The target was a J domain-containing protein from Sphingomonadaceae, possibly a single domain of the full protein. Its site was largely helical, with a hydrophobic stretch near the N-terminus and several charged side chains nearby.

Target sequence: MIKLIFFGALLYALYYYGKRYIAVPGTMGKSEAAKLLGLSSDASSYAVIDAHRRLITKVHPDAGGSVELASRINQARDVMLRP

Starting binder, a 94-residue minibinder: SPEAAKAYTRMAEQLEALKGKSPKETAEAVRRIYDGIPPSLPDARGIFTELAKGTEALAAEVEAGKEDEEDAIEFIDDMLNLVIYVLEEMAANN

The predicted pose of the binder on its target:
């Protein structure tokens, strides 16, 4: 499946070539979270959940995804959903 | 390196401008961006290698009628968002 191959290869490249830049432990700001999910900072809970669902199913480890990137995507959802 | 940071930012801006475009237009633009990345930026070259290959393959599937164009646009936009995020992190933490 072309989408899975594309996504898996891209996630591997992002992890391998970007890991020293995106593997920083700690907090993620709301602006950062919104950018990762492709949303505005004031996006609705429904938009956040939908964007997270689309991305997390694509970054799943079975599709060759990065554990670090999947963790950041989950963190972005949590940041955007916090009151 | 300020020069590398500026290059990463410029590449992220170029990708942002591609959002919503046809898969073919996006694949061609990504290939042009890749061709312009100097060897002094191997991390960006590695990322754009896979972005270019993937966008070209998906665009070919759309042209062959094997993929819905609107679904492919949405999928590519999600991929662009991931690369944009990483490029901006590379710029900020360079």
């Amino acid at each position: 499946m072309i989408k899975l191959i594309f996504f898996g290869a891209l996630l591997y490249a992002l992890y391998y070539y970007g890991k020293r830049y995106i593997a920083v432990p700690g907090t993620m700001g709301k602006s950062e979270a919104a950018k990762l999910l492709g949303l505005s900072s004031d996006a609705s809970s429904y938009a956040v959940i939908d964007a997270h669902r689309r991305l997390i199913t694509k970054v799943h480890p079975d599709a060759g995804g990065s554990v670090e990137l999947a963790s950041r995507i989950n963190q972005a959802r949590d940041v955007m959903l916090r009151p | 390196s300020p020069e590398a940071a500026k290059a990463y930012t410029r590449m992220a801006e170029q990708l942002e401008a591609l959002k919503g475009k046809s898969p073919k237009e996006t694949a061609e633009a990504v290939r042009r961006i890749y061709d312009g990345i100097p060897p002094s930026l191997p991390d960006a070259r590695g990322i754009f290698t896979e972005l270019a290959k993937g966008t070209e393959a998906l665009a070919a599937e759309v042209e062959a009628g094997k993929e819905d164009e609107e679904d492919a646009i949405e999928f590519i936009d999600d991929m662009l968002n991931l690369v944009i995020y990483v490029l901006e992190e590379m710029a900020a933490n360079n």

The binder initially used helices 3 and 4 to cover target Phe6, Phe7, Leu10 and Leu14, while its acidic residues paired with target Lys3, Arg20, Arg54 and Lys58. All structures and binding effects were model predictions, and experiments might show otherwise. Each variant was compared with its parent, the best design up to that point, and all mutations were in the binder.

## Variant 1

Once p.Glu89Gln was in the sequence, predicted affinity was essentially unchanged. Glu89, on helix 4, had sat close to the like-charged target Glu32, whereas the neutral glutamine rested against target Tyr21 and Ile22. Removing that apparent repulsion was not enough to displace the parent.

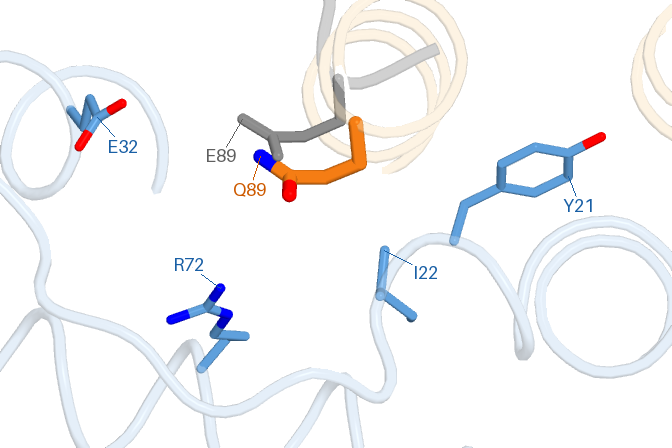
The p.Glu89Gln mutation near target Tyr21, Ile22, Glu32 and Arg72, with the old side chain in gray, the new one in orange and target residues in blue. Only one of the repeated predictions is pictured each time, with dashes for its possible hydrogen bonds; only those that persist from model to model count as bonds in the text.

## Variant 2

Edited by p.Glu67Ala, the binder was predicted to bind about as strongly. The loop residue gave up its salt bridge to target Lys3, which also lost contact with binder Leu58. Binder Asp71 took over the pairing, probably compensating, and the parent was retained.

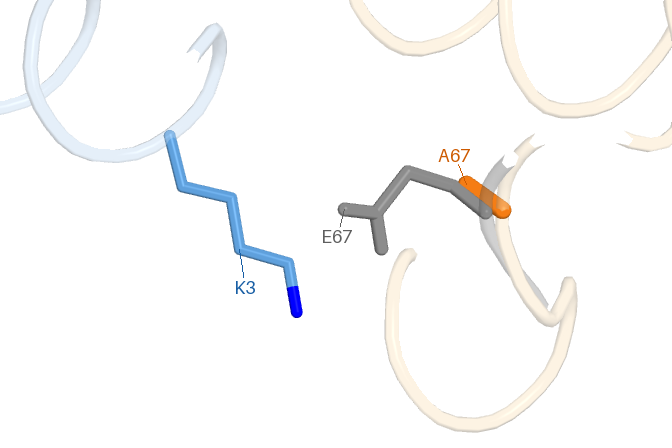
The p.Glu67Ala mutation with target Lys3.

## Variant 3

The predicted outcome of p.Val83Ile + p.Met90Leu was a loss of binding, and neither mutation was kept. On helix 4, Val83 had touched target Leu10 and Leu14, and Met90 had lain against target Tyr21. The variant could not be placed reliably on the target, so it was unclear which of these conservative changes mattered.

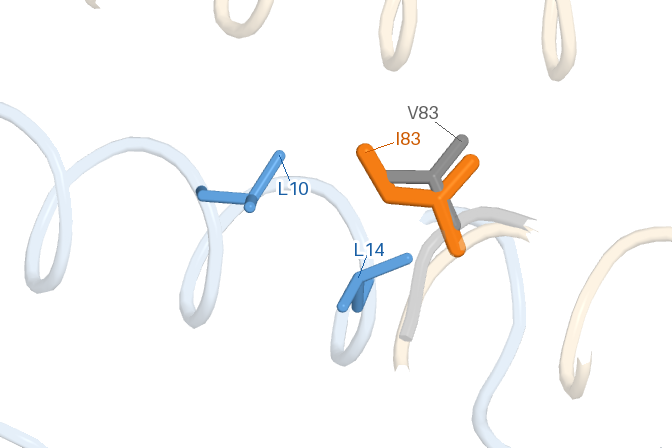
The p.Val83Ile mutation with target Leu10 and Leu14.

## Variant 4

Introduced together, p.Ala57Asp + p.Glu89Ser + p.Met90Trp compromised predicted affinity and were discarded. Ala57, on helix 3, had met target Ile2, Glu89 had been near target Glu32, and Met90 had contacted target Tyr21. A charge beside isoleucine or a bulky indole beside tyrosine might have fitted poorly, but no dependable binding mode emerged to show this.

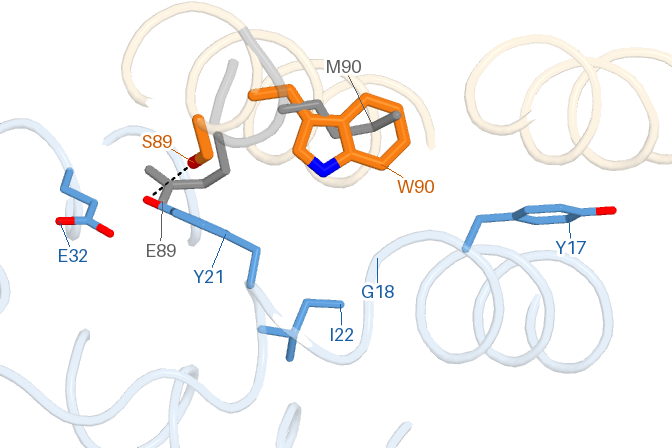
The p.Glu89Ser and p.Met90Trp mutations with target Tyr17, Gly18, Tyr21, Ile22 and Glu32.

## Variant 5

With p.Leu82Phe in place, computed affinity stayed about level. The ring preserved the contacts that leucine had made from helix 4 to target Phe7 and Leu55, and also reached target Leu69. This hydrophobic patch apparently accepted a larger side chain without rewarding it, so Leu82 remained.

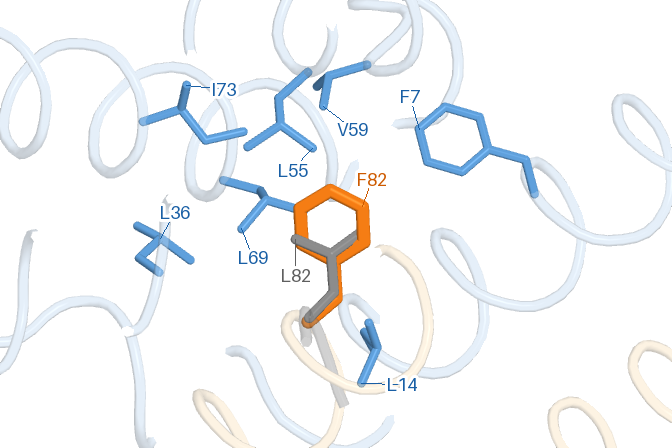
The p.Leu82Phe mutation among target Phe7, Leu14, Leu36, Leu55, Val59, Leu69 and Ile73.

## Variant 6

Carrying p.Met11Leu + p.Met79Val, the binder was expected to bind less strongly, and the parent stood. Met11, on helix 1, had made no persistent target contact, whereas Met79, on helix 4, had nestled against target Phe6, Phe7 and Leu10. That location made the valine the likelier cause, although it was not tested alone and the modelled complex was unreliable.

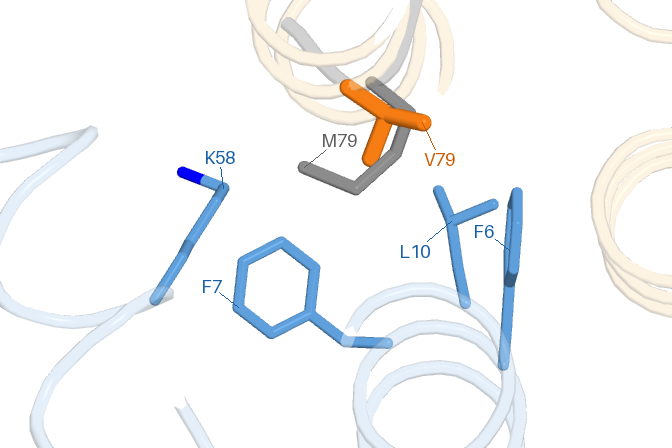
The p.Met79Val mutation with target Phe6, Phe7, Leu10 and Lys58.

## Variant 7

The modelled outcome of p.Leu58Met + p.Tyr85Leu + p.Asn94Asp was no real change in binding. Met58, on helix 3, kept the contact with target Lys3 and added Phe6. Leu85 forfeited the tyrosine's contacts with target Glu32 and Leu36 and its hydrogen bond to Arg72, while terminal residue 94 still only grazed target Tyr21.

Binder Glu74 and Asp78 also stopped pairing with target Arg54, and binder Phe75 left target Lys58. The contacts did not explain why these losses cost so little, and the parent was kept.

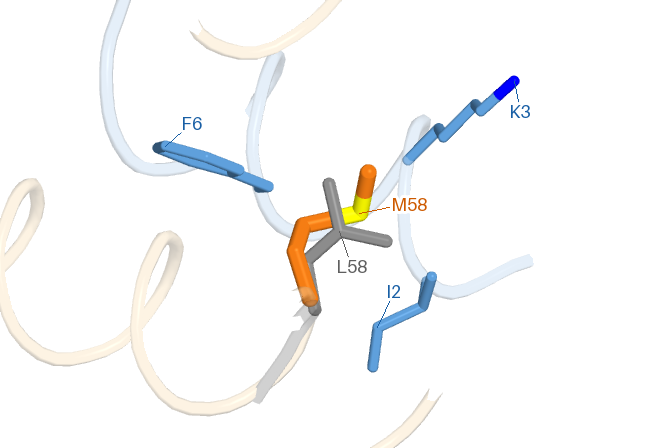
The p.Leu58Met mutation with target Ile2, Lys3 and Phe6, the old binder superposed on the new pose.

## Variant 8

Introduced into the binder, p.Asp43Tyr + p.Glu67Asp lowered predicted affinity and were not retained. Asp43, on helix 3, had touched target Tyr17 and paired with Arg20, while Glu67 had paired with target Lys3. Tyrosine removed a charge and aspartate shortened the reach of another, but without a trustworthy complex neither could be singled out.

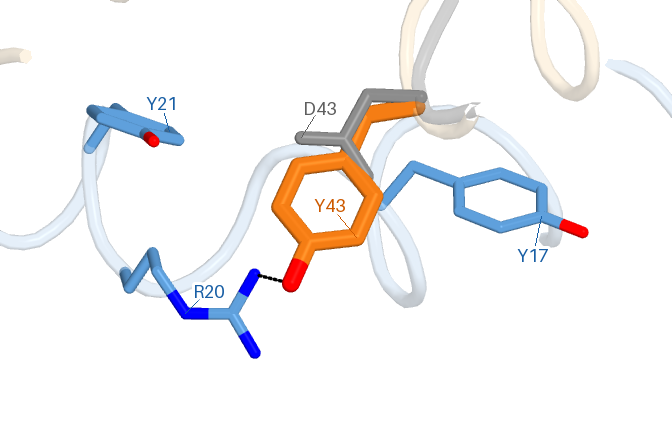
The p.Asp43Tyr mutation with target Tyr17, Arg20 and Tyr21.

## Variant 9

Once p.Met79Pro was in the sequence, predicted affinity was much higher, and this variant became the parent. Proline touched the same target residues as methionine: Phe6, Phe7 and Leu10. Around it, binder Phe75 gained target Phe7, binder Ile76 reached target Phe6, and binder Glu16 formed a salt bridge with target Lys35. The Glu74 pairing with target Arg54 and the Phe75 contact with target Lys58 disappeared.

Proline usually disturbs a helix, but here its compact, rigid ring may have let helix 4 settle better against the target's phenylalanines. Small size alone seemed an insufficient explanation, given the result with valine in variant 6.

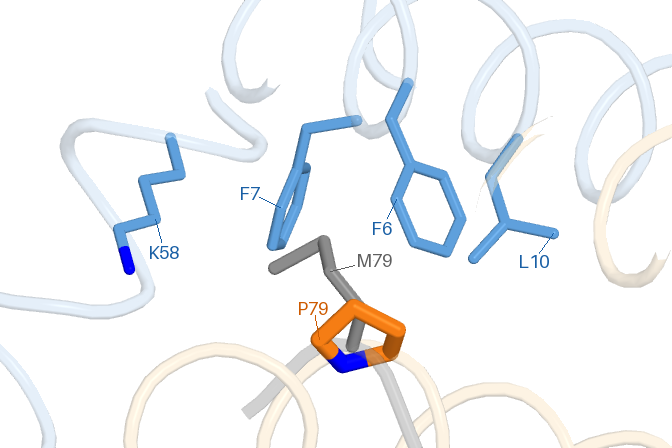
The p.Met79Pro mutation with target Phe6, Phe7, Leu10 and Lys58.

## Variant 10

Edited by p.Asp43Val + p.Asn81Asp, the binder was predicted to bind far less strongly, and both mutations were dropped. In the parent, Asp43 had contacted target Tyr17, paired with Arg20 and hydrogen-bonded to Tyr21, while Asn81, on helix 4, had only brushed target Lys35, Leu36 and Gly38. No credible binding mode was obtained. Valine could not supply those polar interactions, and variant 8 had also lost Asp43, suggesting that the aspartate mattered, although neither variant isolated it.

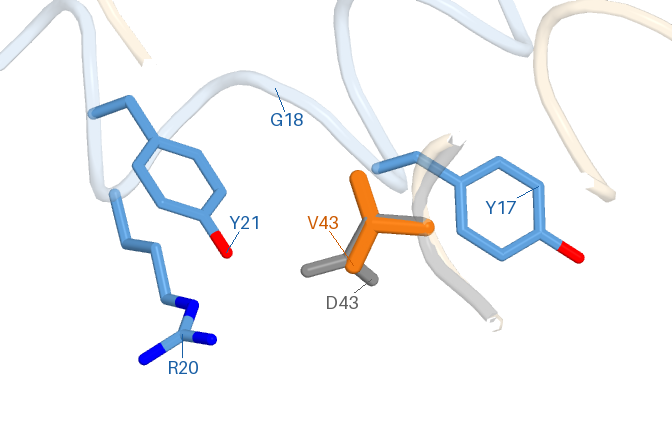
The p.Asp43Val mutation with target Tyr17, Gly18, Arg20 and Tyr21, the variant superposed on the earlier design's pose.

## Variant 11

The predicted outcome of p.Leu58Ile + p.Glu89Arg was a gain in binding, and both were carried forward. Residue 58 shifted from target Lys3 to the more hydrophobic Phe6. Glu89 had touched target Ile22 and paired with Arg72 but remained near Glu32; arginine instead formed a salt bridge with Glu32 and lay along Tyr21.

Either change could have contributed. The gain came despite the loss of the Ile76 contact with target Phe6 and of hydrogen bonds from binder Tyr85 to target Arg72 and binder Asn93 to the target Tyr21 backbone.

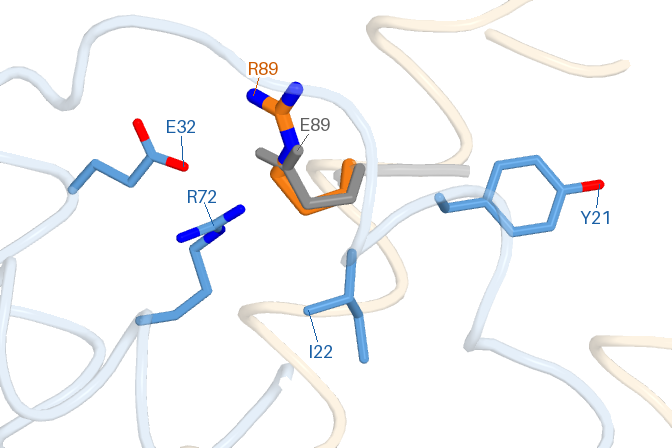
The p.Glu89Arg mutation with target Tyr21, Ile22, Glu32 and Arg72.

## Variant 12

Introduced alone, p.Phe75Glu conserved predicted affinity and was not adopted. Phe75, on helix 4, had touched target Lys3, Phe6 and Phe7, whereas glutamate engaged only Lys3, now through a salt bridge as well. Binder Thr55 also lost target Phe6. The position apparently straddled charged and aromatic surface, allowing either chemistry.

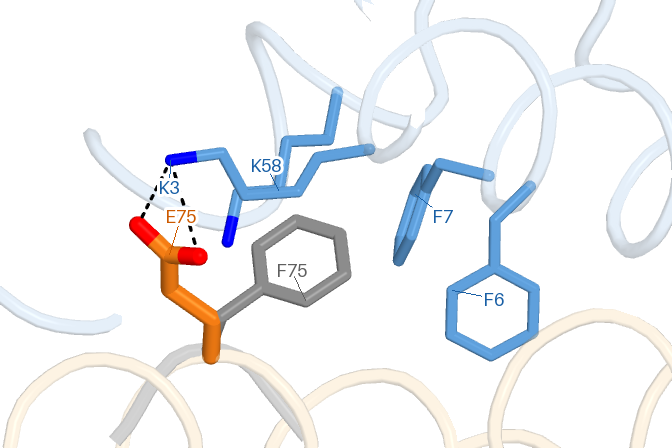
The p.Phe75Glu mutation with target Lys3, Phe6, Phe7 and Lys58.

## Variant 13

With p.Phe75Glu + p.Arg89Gln in the sequence, computed affinity was again about the same, leaving the parent in place. Glu75 touched only target Lys3, this time without a salt bridge, and binder Thr55 and Asp78 lost target Phe6 and Phe7, respectively. Gln89 replaced the ion pair to target Glu32 with a hydrogen bond and contacted Tyr21 and Ile22, while binder Asn93 regained its bond to the Tyr21 backbone. These interactions may have offset the losses.

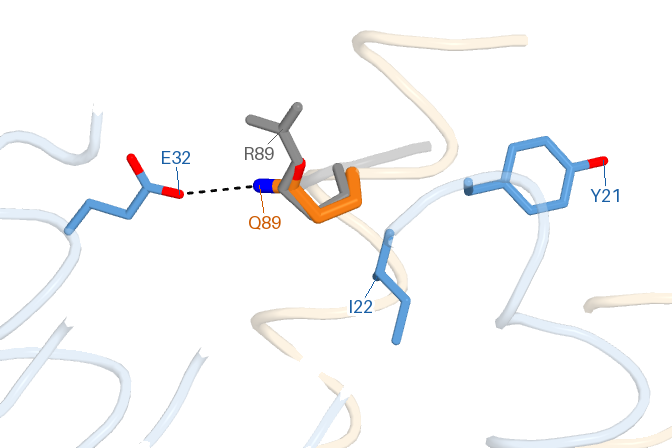
The p.Arg89Gln mutation with target Tyr21, Ile22 and Glu32.

## Variant 14

Carrying p.Phe75Tyr, the binder was expected to bind just about as strongly. Tyrosine preserved the ring's contacts with target Lys3, Phe6 and Phe7 and added a hydrogen bond to the Lys3 backbone, while binder Arg89 reached target Ile22. The new bond may merely have repaid the cost of taking a hydroxyl out of water, and Phe75 stayed.

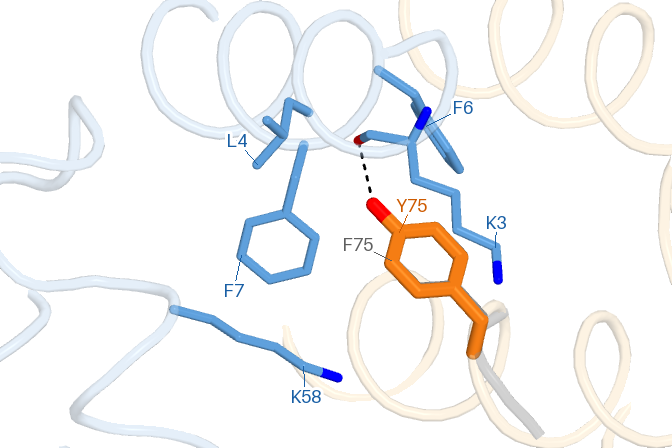
The p.Phe75Tyr mutation with target Lys3, Leu4, Phe6, Phe7 and Lys58.

## Variant 15

The modelled outcome of p.Thr26Val + p.Arg89Gln was a loss of binding, so neither was kept. Residue 26, on helix 2, had no lasting target contact before or after. Gln89 again touched target Tyr21 and exchanged the Glu32 salt bridge for a hydrogen bond, and binder Asn93 bonded to the Tyr21 backbone. Because variant 13 had tolerated this glutamine, the lost charge was not a sufficient explanation, and an indirect effect of Val26 remained possible.

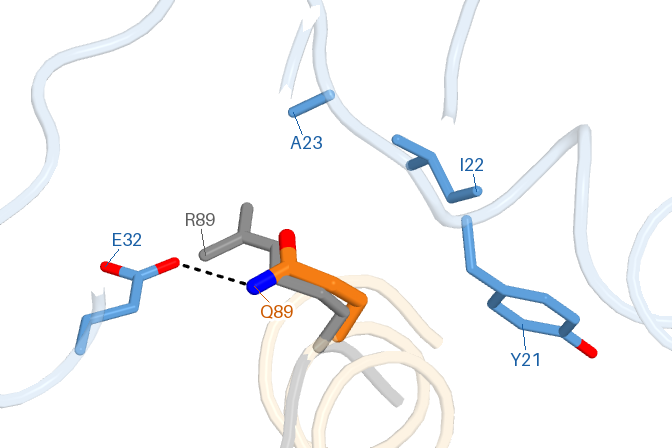
The p.Arg89Gln mutation with target Tyr21, Ile22, Ala23 and Glu32.

## Variant 16

Introduced into helix 1, p.Pro2Asn + p.Met11Leu + p.Glu16Trp improved predicted affinity and were all retained. Residues 2 and 11 stayed clear of the target. Trp16 replaced the salt bridge to target Lys35 with packing against it, plausibly because an indole suits the lysine's aliphatic stem. The gain could not be assigned to one mutation, but it showed that Leu11, also present in variant 6, could be accommodated.

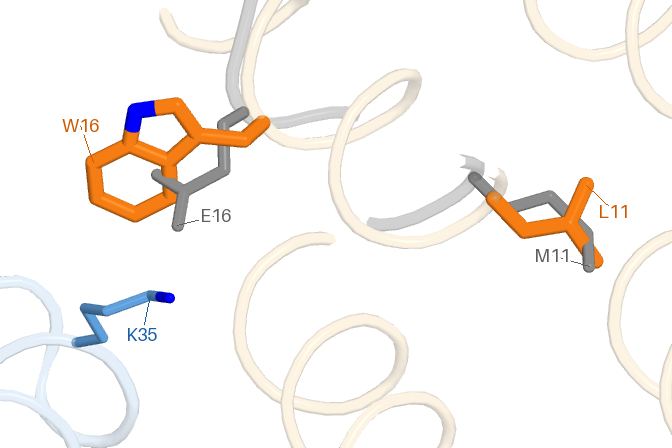
The p.Glu16Trp and p.Met11Leu mutations with target Lys35.

## Final design and target preferences

The best design was variant 16, which differed from the start by p.Pro2Asn + p.Met11Leu + p.Glu16Trp + p.Leu58Ile + p.Met79Pro + p.Glu89Arg. Its predicted binding was far better than that of the starting binder, and its interface was modelled with confidence.

Final sequence: SNEAAKAYTRLAEQLWALKGKSPKETAEAVRRIYDGIPPSLPDARGIFTELAKGTEAIAAEVEAGKEDEEDAIEFIDDPLNLVIYVLERMAANN

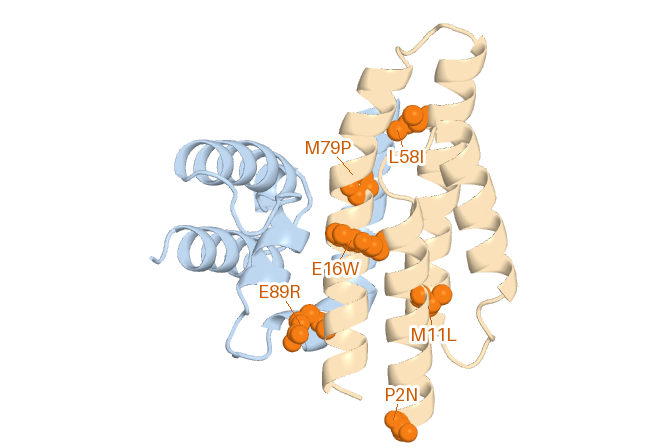
The final complex, with the target in pale blue, the binder in pale orange and side chains differing from the start as orange spheres.

The predictions favored a nonpolar binder face over target Phe6, Phe7, Leu10 and Leu14, supplied by Ile47, Leu51, Ile58, Pro79, Leu82, Val83 and Val86. Proline at 79 was the only mutation to give a predicted gain on its own. Position 82 accepted leucine or phenylalanine, and position 75 accepted an aromatic ring or glutamate.

Around that face, the favored design placed acidic Glu67 by target Lys3 and Asp78 by target Arg54 and Lys58, although the Glu67 pairing was replaceable. It also set Arg89 by target Glu32, Trp16 by target Lys35 and Met90 by target Tyr21, with the arginine and tryptophan supported only in combination with other mutations. The predictions argued for caution over replacing Asp43 or Met90, or placing valine at 79, since every variant doing so fared worse, though always alongside another change. Extra contacts alone, as with Phe82 or Tyr75, brought no predicted benefit.